Researcher: How does an antibody grip a site where exposed nonpolar side chains lie among backbone groups, a histidine and an arginine? The target is the SCA7 domain of human ataxin-7-like protein 1.

Target sequence: RRLSEREFDPNKHCGVLDPETKKPCTRSLTCKTHSLSHRRAVPGRKKQFDLLLAEHKAKSREKEVKDK

Starting Fv: VH: QVQLQQSGPRLVRPSQTLSLTCAISGDSINKYYTAWSWIRQSPSRGLEWLGRTLYLSKWVNDYAVSVKSRITVNPDTSRNQFTLQLNSVTPEDTALYYCARATGMGALFDIWGQGTLVTVSS VL: QSALTQPASVSGSPGQSITISCTGTSSDVEYFNFVSWYQQHPDKAPKVLLYETRPASSGVSSRFSGSKSGNTASLTISGLQAEDQADYHCSSLVTPNTVVFGGGTKLTVL

Computed backbone of the complex, before any changes:
């Protein structure tokens, strides 16, 4: 699904507002387009961004290990 | 351009509910990440953020801890306005009340209403 | 919620530069990096000057500049003018969903 067509989820996505589309960024929590400070400030997350990011990275590591 | 016009009573008795309305012209209330906020000012406390309603694919309300048990901020998309209700007021709630638009992920208060001085007194 | 500490007052003479500090007590300024600055003349609503250390709009004079180091943000006004006499407020996120203001700084132009 294209980035512009994804449903935004503040617990899985970058969430920083795209000035061109006026929509929240639907890249992952590891988004390279938006700064750490901007991603930290996105409202609606169920827990602090740094914790969500750590969980995201841990899940990615677990999947990579299992697929090997 | 964008203007915020406040209305509501200026005198409220203790224990009653303070209700204010902020009408928006030149902008739409239901933009992503635009927060519609209430801020009050008194000599003893300076500027005090009270709370907001924020459109984040659905309406989300956020309130300062100090008033969280007594406050409600509601959007009204059909009238393009939002309201403040503050229950069980005391004289400590006497202040100049502002509504404000916040952009920049809800942190940049770039448009302010004219202010409404609300006195809480018997 | 966290308070932001500002000096109660500062003063300067026309043409000088002055700096107003805004310091968080719980590292919120350092963590979020989202400080904004407001100018308020008597009997007027606040007017935003800076956001993320930059002018909030093209109408903000280049005499107003911002900086941030650690948990302290600073507003600098260069070439001080009589109309700069006002109250100045900082604000910052303390959570992604909540904001606090500093206590305010009264600038007197002598």
């Amino acid at each position: 699904r294209r980035l512009s067509e994804r449903e935004f989820d503040p617990n899985k996505h970058c969430g920083v507002l795209d000035p061109e589309t006026k929509k929240p960024c639907t890249r992952s929590l590891t988004c390279k387009t938006h700064s750490l400070s901007h991603r930290r400030a996105v409202p609606g997350r169920k827990k602090q961004f740094d914790l969500l990011l750590a969980e995201h990275k841990a899940k990615s590591r677990e999947k990579e290990v299992k697929d090997k | 351009q964008v203007q915020l016009q406040q209305s509501g009573p200026r005198l409220v008795r203790p224990s009653q509910t303070l209700s204010l309305t902020c009408a928006i012209s030149g902008d739409s209330i239901n933009k992503y990440y635009t927060a519609w906020s209430w801020i009050r000012q008194s000599p003893s406390r300076g500027l005090e953020w009270l709370g907001r309603t924020l459109y984040l694919s659905k309406w989300v309300n956020d309130y300062a801890v100090s008033v969280k048990s007594r406050i409600t901020v509601n959007p009204d998309t059909s009238r393009n306005q939002f309201t403040l209700q503050l229950n069980s007021v005391t004289p400590e709630d006497t202040a100049l009340y502002y509504c404000a638009r916040a952009t920049g992920m809800g942190a940049l208060f770039d448009i302010w209403g004219q202010g409404t001085l609300v006195t809480v007194s018997s | 919620q966290s308070a932001l500490t500002q000096p109660a007052s500062v003063s300067g003479s026309p043409g000088q530069s002055i700096t107003i500090s805004c310091t968080g007590t719980s590292s919120d300024v350092e963590y979020f990096n989202f400080v904004s600055w407001y100018q308020q003349h008597p009997d007027k609503a606040p007017k935003v000057l800076l956001y993320e250390t930059r002018p909030a709009s093209s109408g903000v004079s280049s005499r107003f500049s911002g900086s941030k180091s650690g948990n302290t943000a600073s507003l600098t006004i260069s070439g001080l003018q009589a109309e700069d006499q006002a109250d100045y407020h900082c604000s910052s996120l303390v959570t992604p969903n909540t904001v606090v203001f500093g206590g305010g700084t009264k600038l007197t132009v002598l």

Modeller: Every structure and binding effect here is computed rather than measured. Numbering runs sequentially along each chain. HC and LC mark the binder's heavy and light chains; unmarked residues are the target's.

Researcher: HC Tyr32 rests on Pro24, HC Met105 meets Val16 and Val42, and LC Asn33 grazes Ser37. What do HC Tyr32→Val, HC Met105→Val and LC Asn33→Val do?

Modeller: They impair predicted binding. The mutant has no reliable placement on the target, so contacts cannot say why.

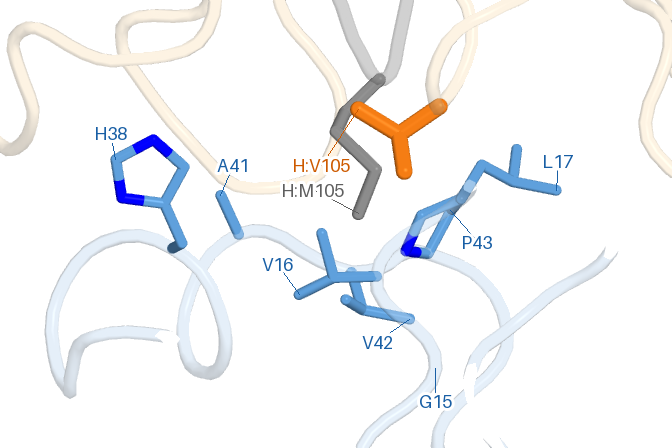
HC Met105→Val, with the old side chain gray, the new one orange, and target residues including Val16 and Val42 blue. These views use one predicted model apiece and draw its polar contacts as dashes; some don't hold up in repeat predictions, and the text doesn't count them.

Researcher: LC Tyr31 touches Gln48 and hydrogen-bonds to Arg40 and Asp50, LC Phe34 covers His38 and Ala41, and LC Glu52 hydrogen-bonds to His38. Do LC Tyr31→Gln, LC Phe34→Asn and LC Glu52→His make a better binder?

Modeller: No, a far worse one in the prediction, with no trustworthy pose. Trading two rings for amides may remove useful nonpolar surface, though losing the glutamate could also matter.

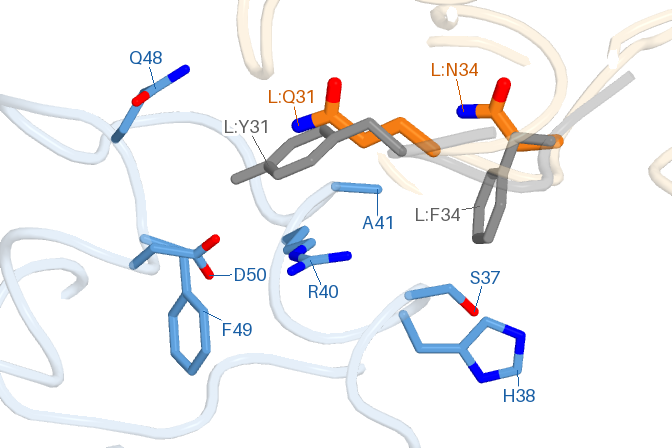
LC Tyr31→Gln and LC Phe34→Asn with target His38, Arg40, Ala41 and Asp50.

Researcher: Is binding better after HC Thr34→Ser, HC Met105→Thr and LC Pro55→Lys? Only the methionine has steady partners, Val16 and Val42.

Modeller: Better, yes, as modelled. HC Thr105 sits against Ala41, while the other two still make no lasting contact. Threonine may fit more easily, but its contribution is not isolated. This mutant becomes the parent sequence, the basis for further changes and comparisons.

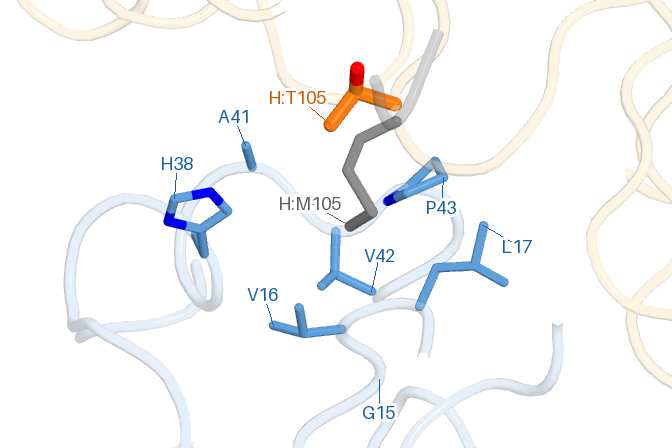
HC Met105→Thr with target Val16, Ala41 and Val42.

Researcher: HC Gly104 brushes Leu17 and Pro43, and LC Pro96 lies against Ala41. Explain what HC Gly104→Ile and LC Pro96→Trp do.

Modeller: They severely impair computed binding, leaving the pose uncertain. Both add bulk and replace residues with distinctive backbone geometry, so crowding or distorted loops are plausible.

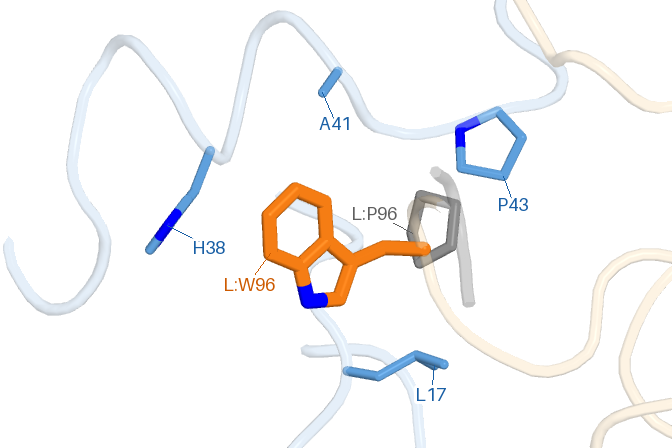
LC Pro96→Trp with target Ala41 and Pro43, the old binder overlaid on the new pose.

Researcher: HC Ser34 has no steady partner, and LC Asn33 just reaches Ser37. Do HC Ser34→Leu and LC Asn33→Ser improve the binder?

Modeller: No, it is predicted to be about the same, and the parent sequence stays. Neither position engages the target any further, which may be why. Elsewhere, HC Leu56 trades Phe8 for Pro43, and HC Ser57 gains a hydrogen bond to the Phe8 backbone.

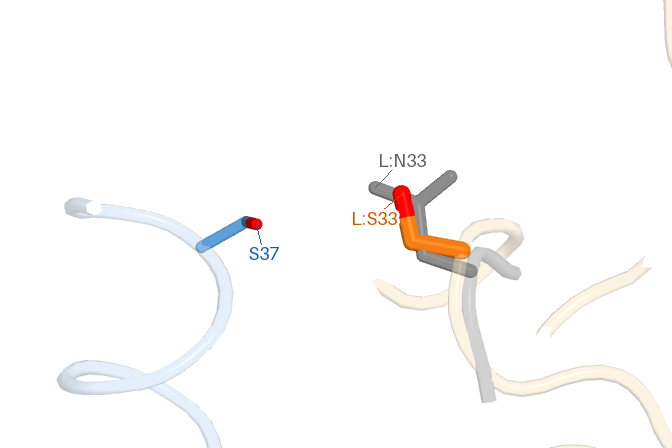
LC Asn33→Ser with target Ser37.

Researcher: HC Tyr33 contacts Phe8, Leu17, Pro24 and Pro43 and hydrogen-bonds to the Gly15 backbone. LC Tyr31 now touches only Ala41. Is binding better after HC Tyr33→Met and LC Tyr31→Phe?

Modeller: Yes, predicted binding improves, and both join the parent sequence. HC Met33 keeps Leu17, Pro24 and Pro43 without the hydrogen bond, while LC Phe31 meets Arg40 and Ala41. Flexible methionine may suit that nonpolar patch, and phenylalanine has no hydroxyl to strip of water. Either could be responsible.

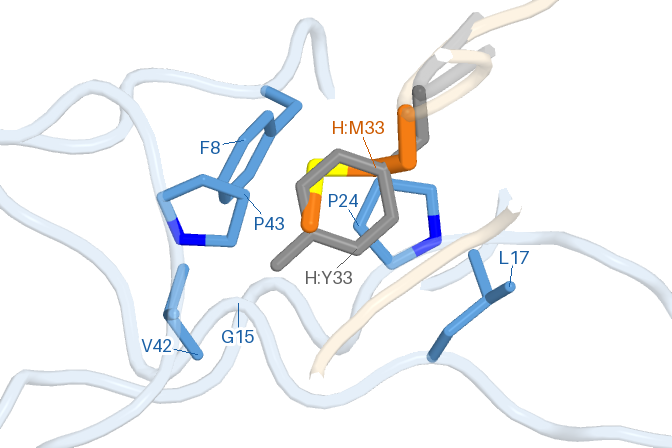
HC Tyr33→Met with target Gly15, Leu17, Pro24 and Pro43.

Researcher: HC Leu56 currently touches Phe8 and Gly44, and HC Thr105 touches Ala41 and Val42. What is the effect of HC Leu56→Tyr with HC Thr105→Trp?

Modeller: Modelled binding suffers greatly. The tyrosine reaches Phe8 and Leu17, and the tryptophan spans Val16, Ala41, Val42 and Pro43. But the binder shifts: HC Met33 loses Pro24 and Pro43, and HC Leu54 loses Pro43. The larger rings seem to displace existing packing.

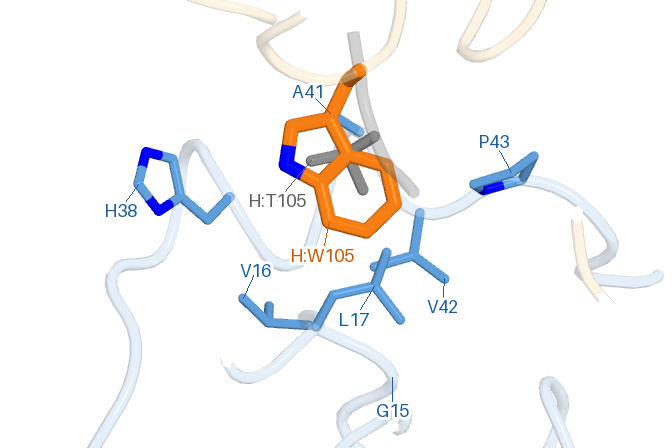
HC Thr105→Trp with target Val16, Ala41, Val42 and Pro43.

Researcher: In the parent sequence, HC Tyr32 lies on Phe8 and Pro24, and LC Asn33 hydrogen-bonds to Ser37. Do HC Tyr32→Val and LC Asn33→Ile make a better binder?

Modeller: They do, by prediction, and both are carried forward. HC Val32 keeps both partners, whereas LC Ile33 has no steady one. The ring appears dispensable, but these contacts do not explain the gain.

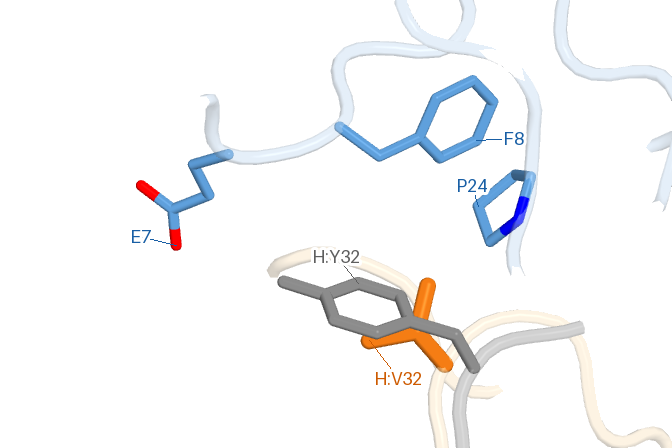
HC Tyr32→Val with target Glu7, Phe8 and Pro24.

Researcher: HC Met33 now contacts Phe8, Leu17, Pro24 and Pro43, and HC Thr105 contacts Ala41. Is binding better after HC Met33→Tyr and HC Thr105→Tyr, or not?

Modeller: It is expected to be worse. HC Tyr33 regains the Gly15 hydrogen bond but misses Phe8, and HC Tyr105 meets His38, Ala41 and Val42. HC Leu56 also leaves Phe8 and Gly44, so lost packing may outweigh the added bond.

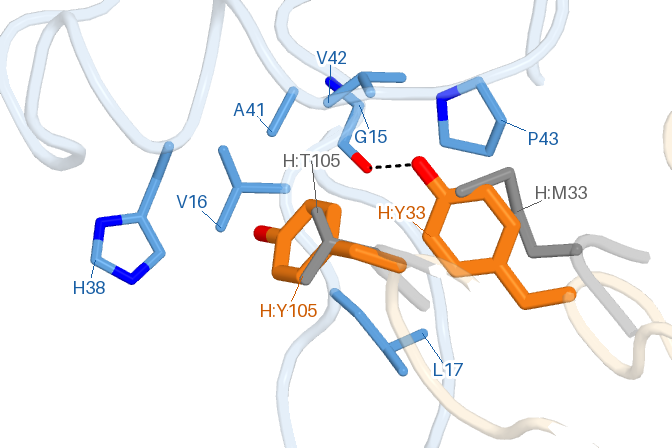
HC Met33→Tyr and HC Thr105→Tyr with target Gly15, Leu17, His38 and Ala41.

Researcher: HC Val32 touches Phe8 and Pro24, HC Thr105 touches Ala41, and LC Arg54 has no regular contact. What do HC Val32→Leu, HC Thr105→Tyr and LC Arg54→Lys do?

Modeller: They leave computed binding roughly unchanged and are not kept. HC Tyr105 spreads over Val16, Leu17, His38 and Ala41, but HC Leu32 and HC Met33 miss Phe8, and LC Phe31 loses Arg40. Gains and losses may cancel.

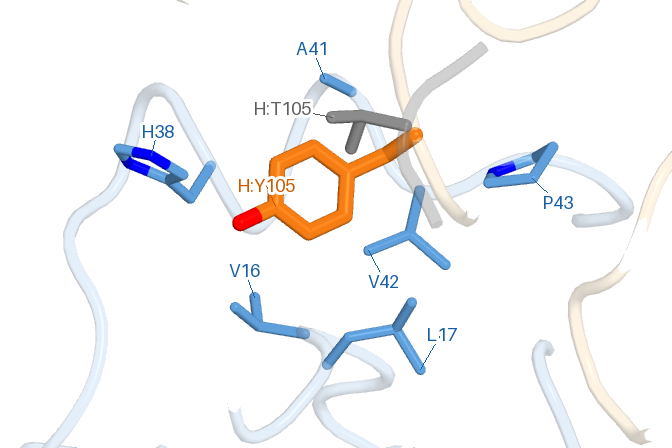
HC Thr105→Tyr with target Val16, Leu17, His38 and Ala41.

Researcher: HC Arg52 skims Pro43, while LC Phe34 covers Ser37, His38 and Ala41. Do HC Arg52→Ala and LC Phe34→Leu give a better binder?

Modeller: No, the prediction is much worse, and no dependable pose emerges. The target's helix may need the broad aromatic face, or the arginine may support the binder's own structure.

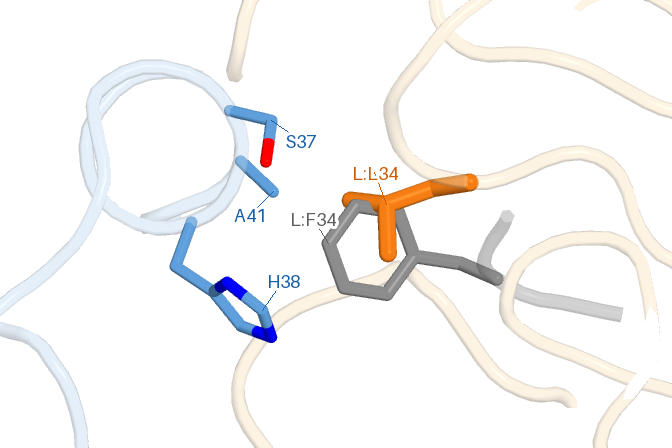
LC Phe34→Leu with target Ser37, His38 and Ala41.

Researcher: HC Val32 sits on Phe8 and Pro24, and HC Thr103 grazes Leu17. Is binding better after HC Val32→Ile and HC Thr103→Asp?

Modeller: Not better; about unchanged as modelled, so the parent sequence stands. HC Ile32 keeps only Pro24, and HC Met33 also loses Phe8, suggesting those Phe8 contacts are not essential. The aspartate hardly reaches Leu17, perhaps leaving its charge in water.

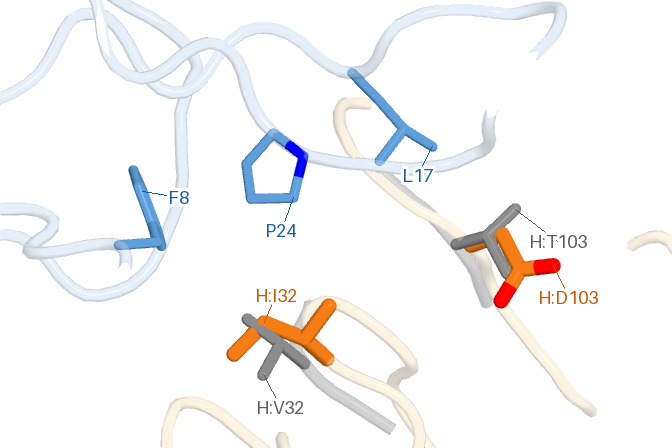
HC Val32→Ile and HC Thr103→Asp with target Phe8, Leu17 and Pro24.

Researcher: Explain what HC Met33→Tyr, HC Thr103→Val and LC Arg54→Lys do. The methionine spans Phe8, Leu17, Pro24 and Pro43, the threonine brushes Leu17, and the arginine lacks a steady partner.

Modeller: They sharply impair predicted binding. HC Tyr33 again exchanges Phe8 for the Gly15 hydrogen bond, and the other two make no consistent contact. HC Leu56 loses Gly44 and LC Phe31 loses Arg40, although Pro43 gains partners. The rigid ring may seat the binder less well, but the size of the drop is unexplained.

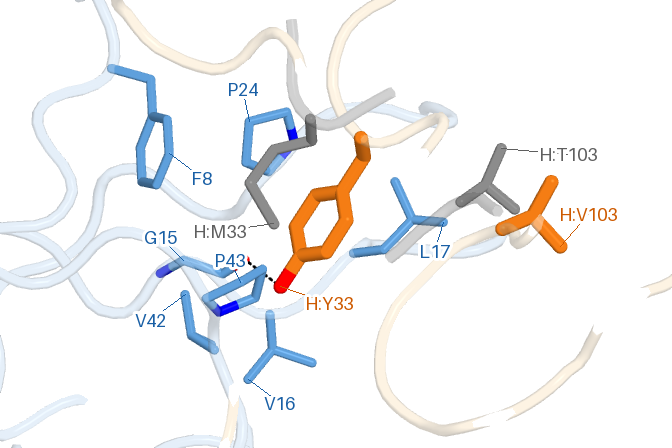
HC Met33→Tyr and HC Thr103→Val with target Phe8, Gly15, Leu17 and Pro24.

Researcher: HC Val32 meets Phe8 and Pro24, and LC Phe31 meets Arg40 and Ala41. Do HC Val32→Ala and LC Phe31→Leu make the binder better?

Modeller: No, it is predicted to be worse. Alanine retains only Pro24, leucine only Ala41, and HC Met33 loses Phe8. The smaller side chains probably cover too little, despite new hydrogen bonds from HC Tyr55 and HC Ser57 to Ser4.

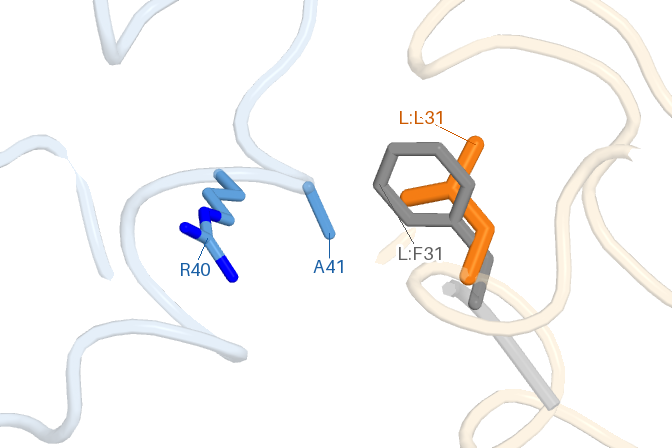
LC Phe31→Leu with target Arg40 and Ala41.

Researcher: With HC Met33 on its nonpolar patch and HC Thr105 against Ala41, is binding better after HC Met33→Tyr and HC Thr105→Glu?

Modeller: No, computed binding is far worse, with no convincing placement. Burying a carboxylate near Ala41 would plausibly be costly, and the tyrosine may contribute.

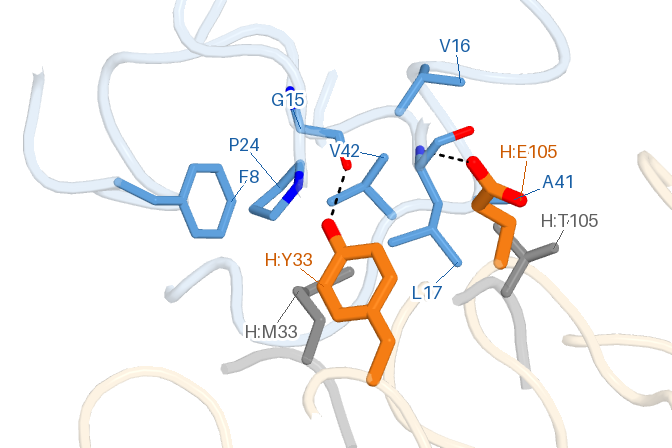
HC Met33→Tyr and HC Thr105→Glu with target Leu17, Pro24, Ala41 and Val42.

Researcher: Which design comes out best overall?

Modeller: The one carrying HC Tyr32→Val, HC Tyr33→Met, HC Thr34→Ser, HC Met105→Thr, LC Tyr31→Phe, LC Asn33→Ile and LC Pro55→Lys. Its predicted binding is far better than the starting design's, with moderate confidence in the interface.

Its sequence: VH: QVQLQQSGPRLVRPSQTLSLTCAISGDSINKVMSAWSWIRQSPSRGLEWLGRTLYLSKWVNDYAVSVKSRITVNPDTSRNQFTLQLNSVTPEDTALYYCARATGTGALFDIWGQGTLVTVSS VL: QSALTQPASVSGSPGQSITISCTGTSSDVEFFIFVSWYQQHPDKAPKVLLYETRKASSGVSSRFSGSKSGNTASLTISGLQAEDQADYHCSSLVTPNTVVFGGGTKLTVL

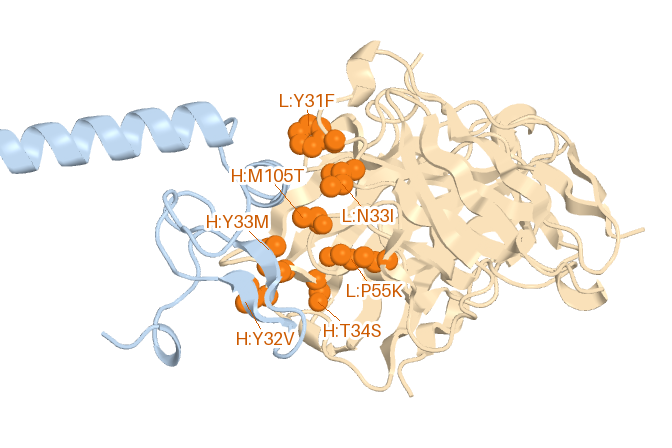
The whole final complex, target pale blue and binder pale orange, with side chains that differ from the start as orange spheres.

Researcher: What does this target want from a binder?

Modeller: The predictions favor mostly nonpolar packing. Medium-sized side chains, HC Val32, HC Met33, HC Leu54 and HC Leu56, cover Phe8, Pro10, Leu17, Pro24 and Pro43. Aromatic LC Phe31 and LC Phe34 lie along the helix, joining compact HC Thr105 and LC Pro96 around Ala41. LC Glu52 and LC Asn97 supply hydrogen bonds to His38 and the Gly44 backbone, respectively.

They disfavor mutants that restore HC Tyr33, replace either LC ring with a smaller side chain, put tryptophan or glutamate at HC 105, or enlarge HC Gly104 and LC Pro96 together. Each warning rests on combined substitutions, so individual blame is uncertain. An extra hydrogen bond or a larger side chain does not by itself promise better predicted binding, especially when neighbouring residues lose their packing.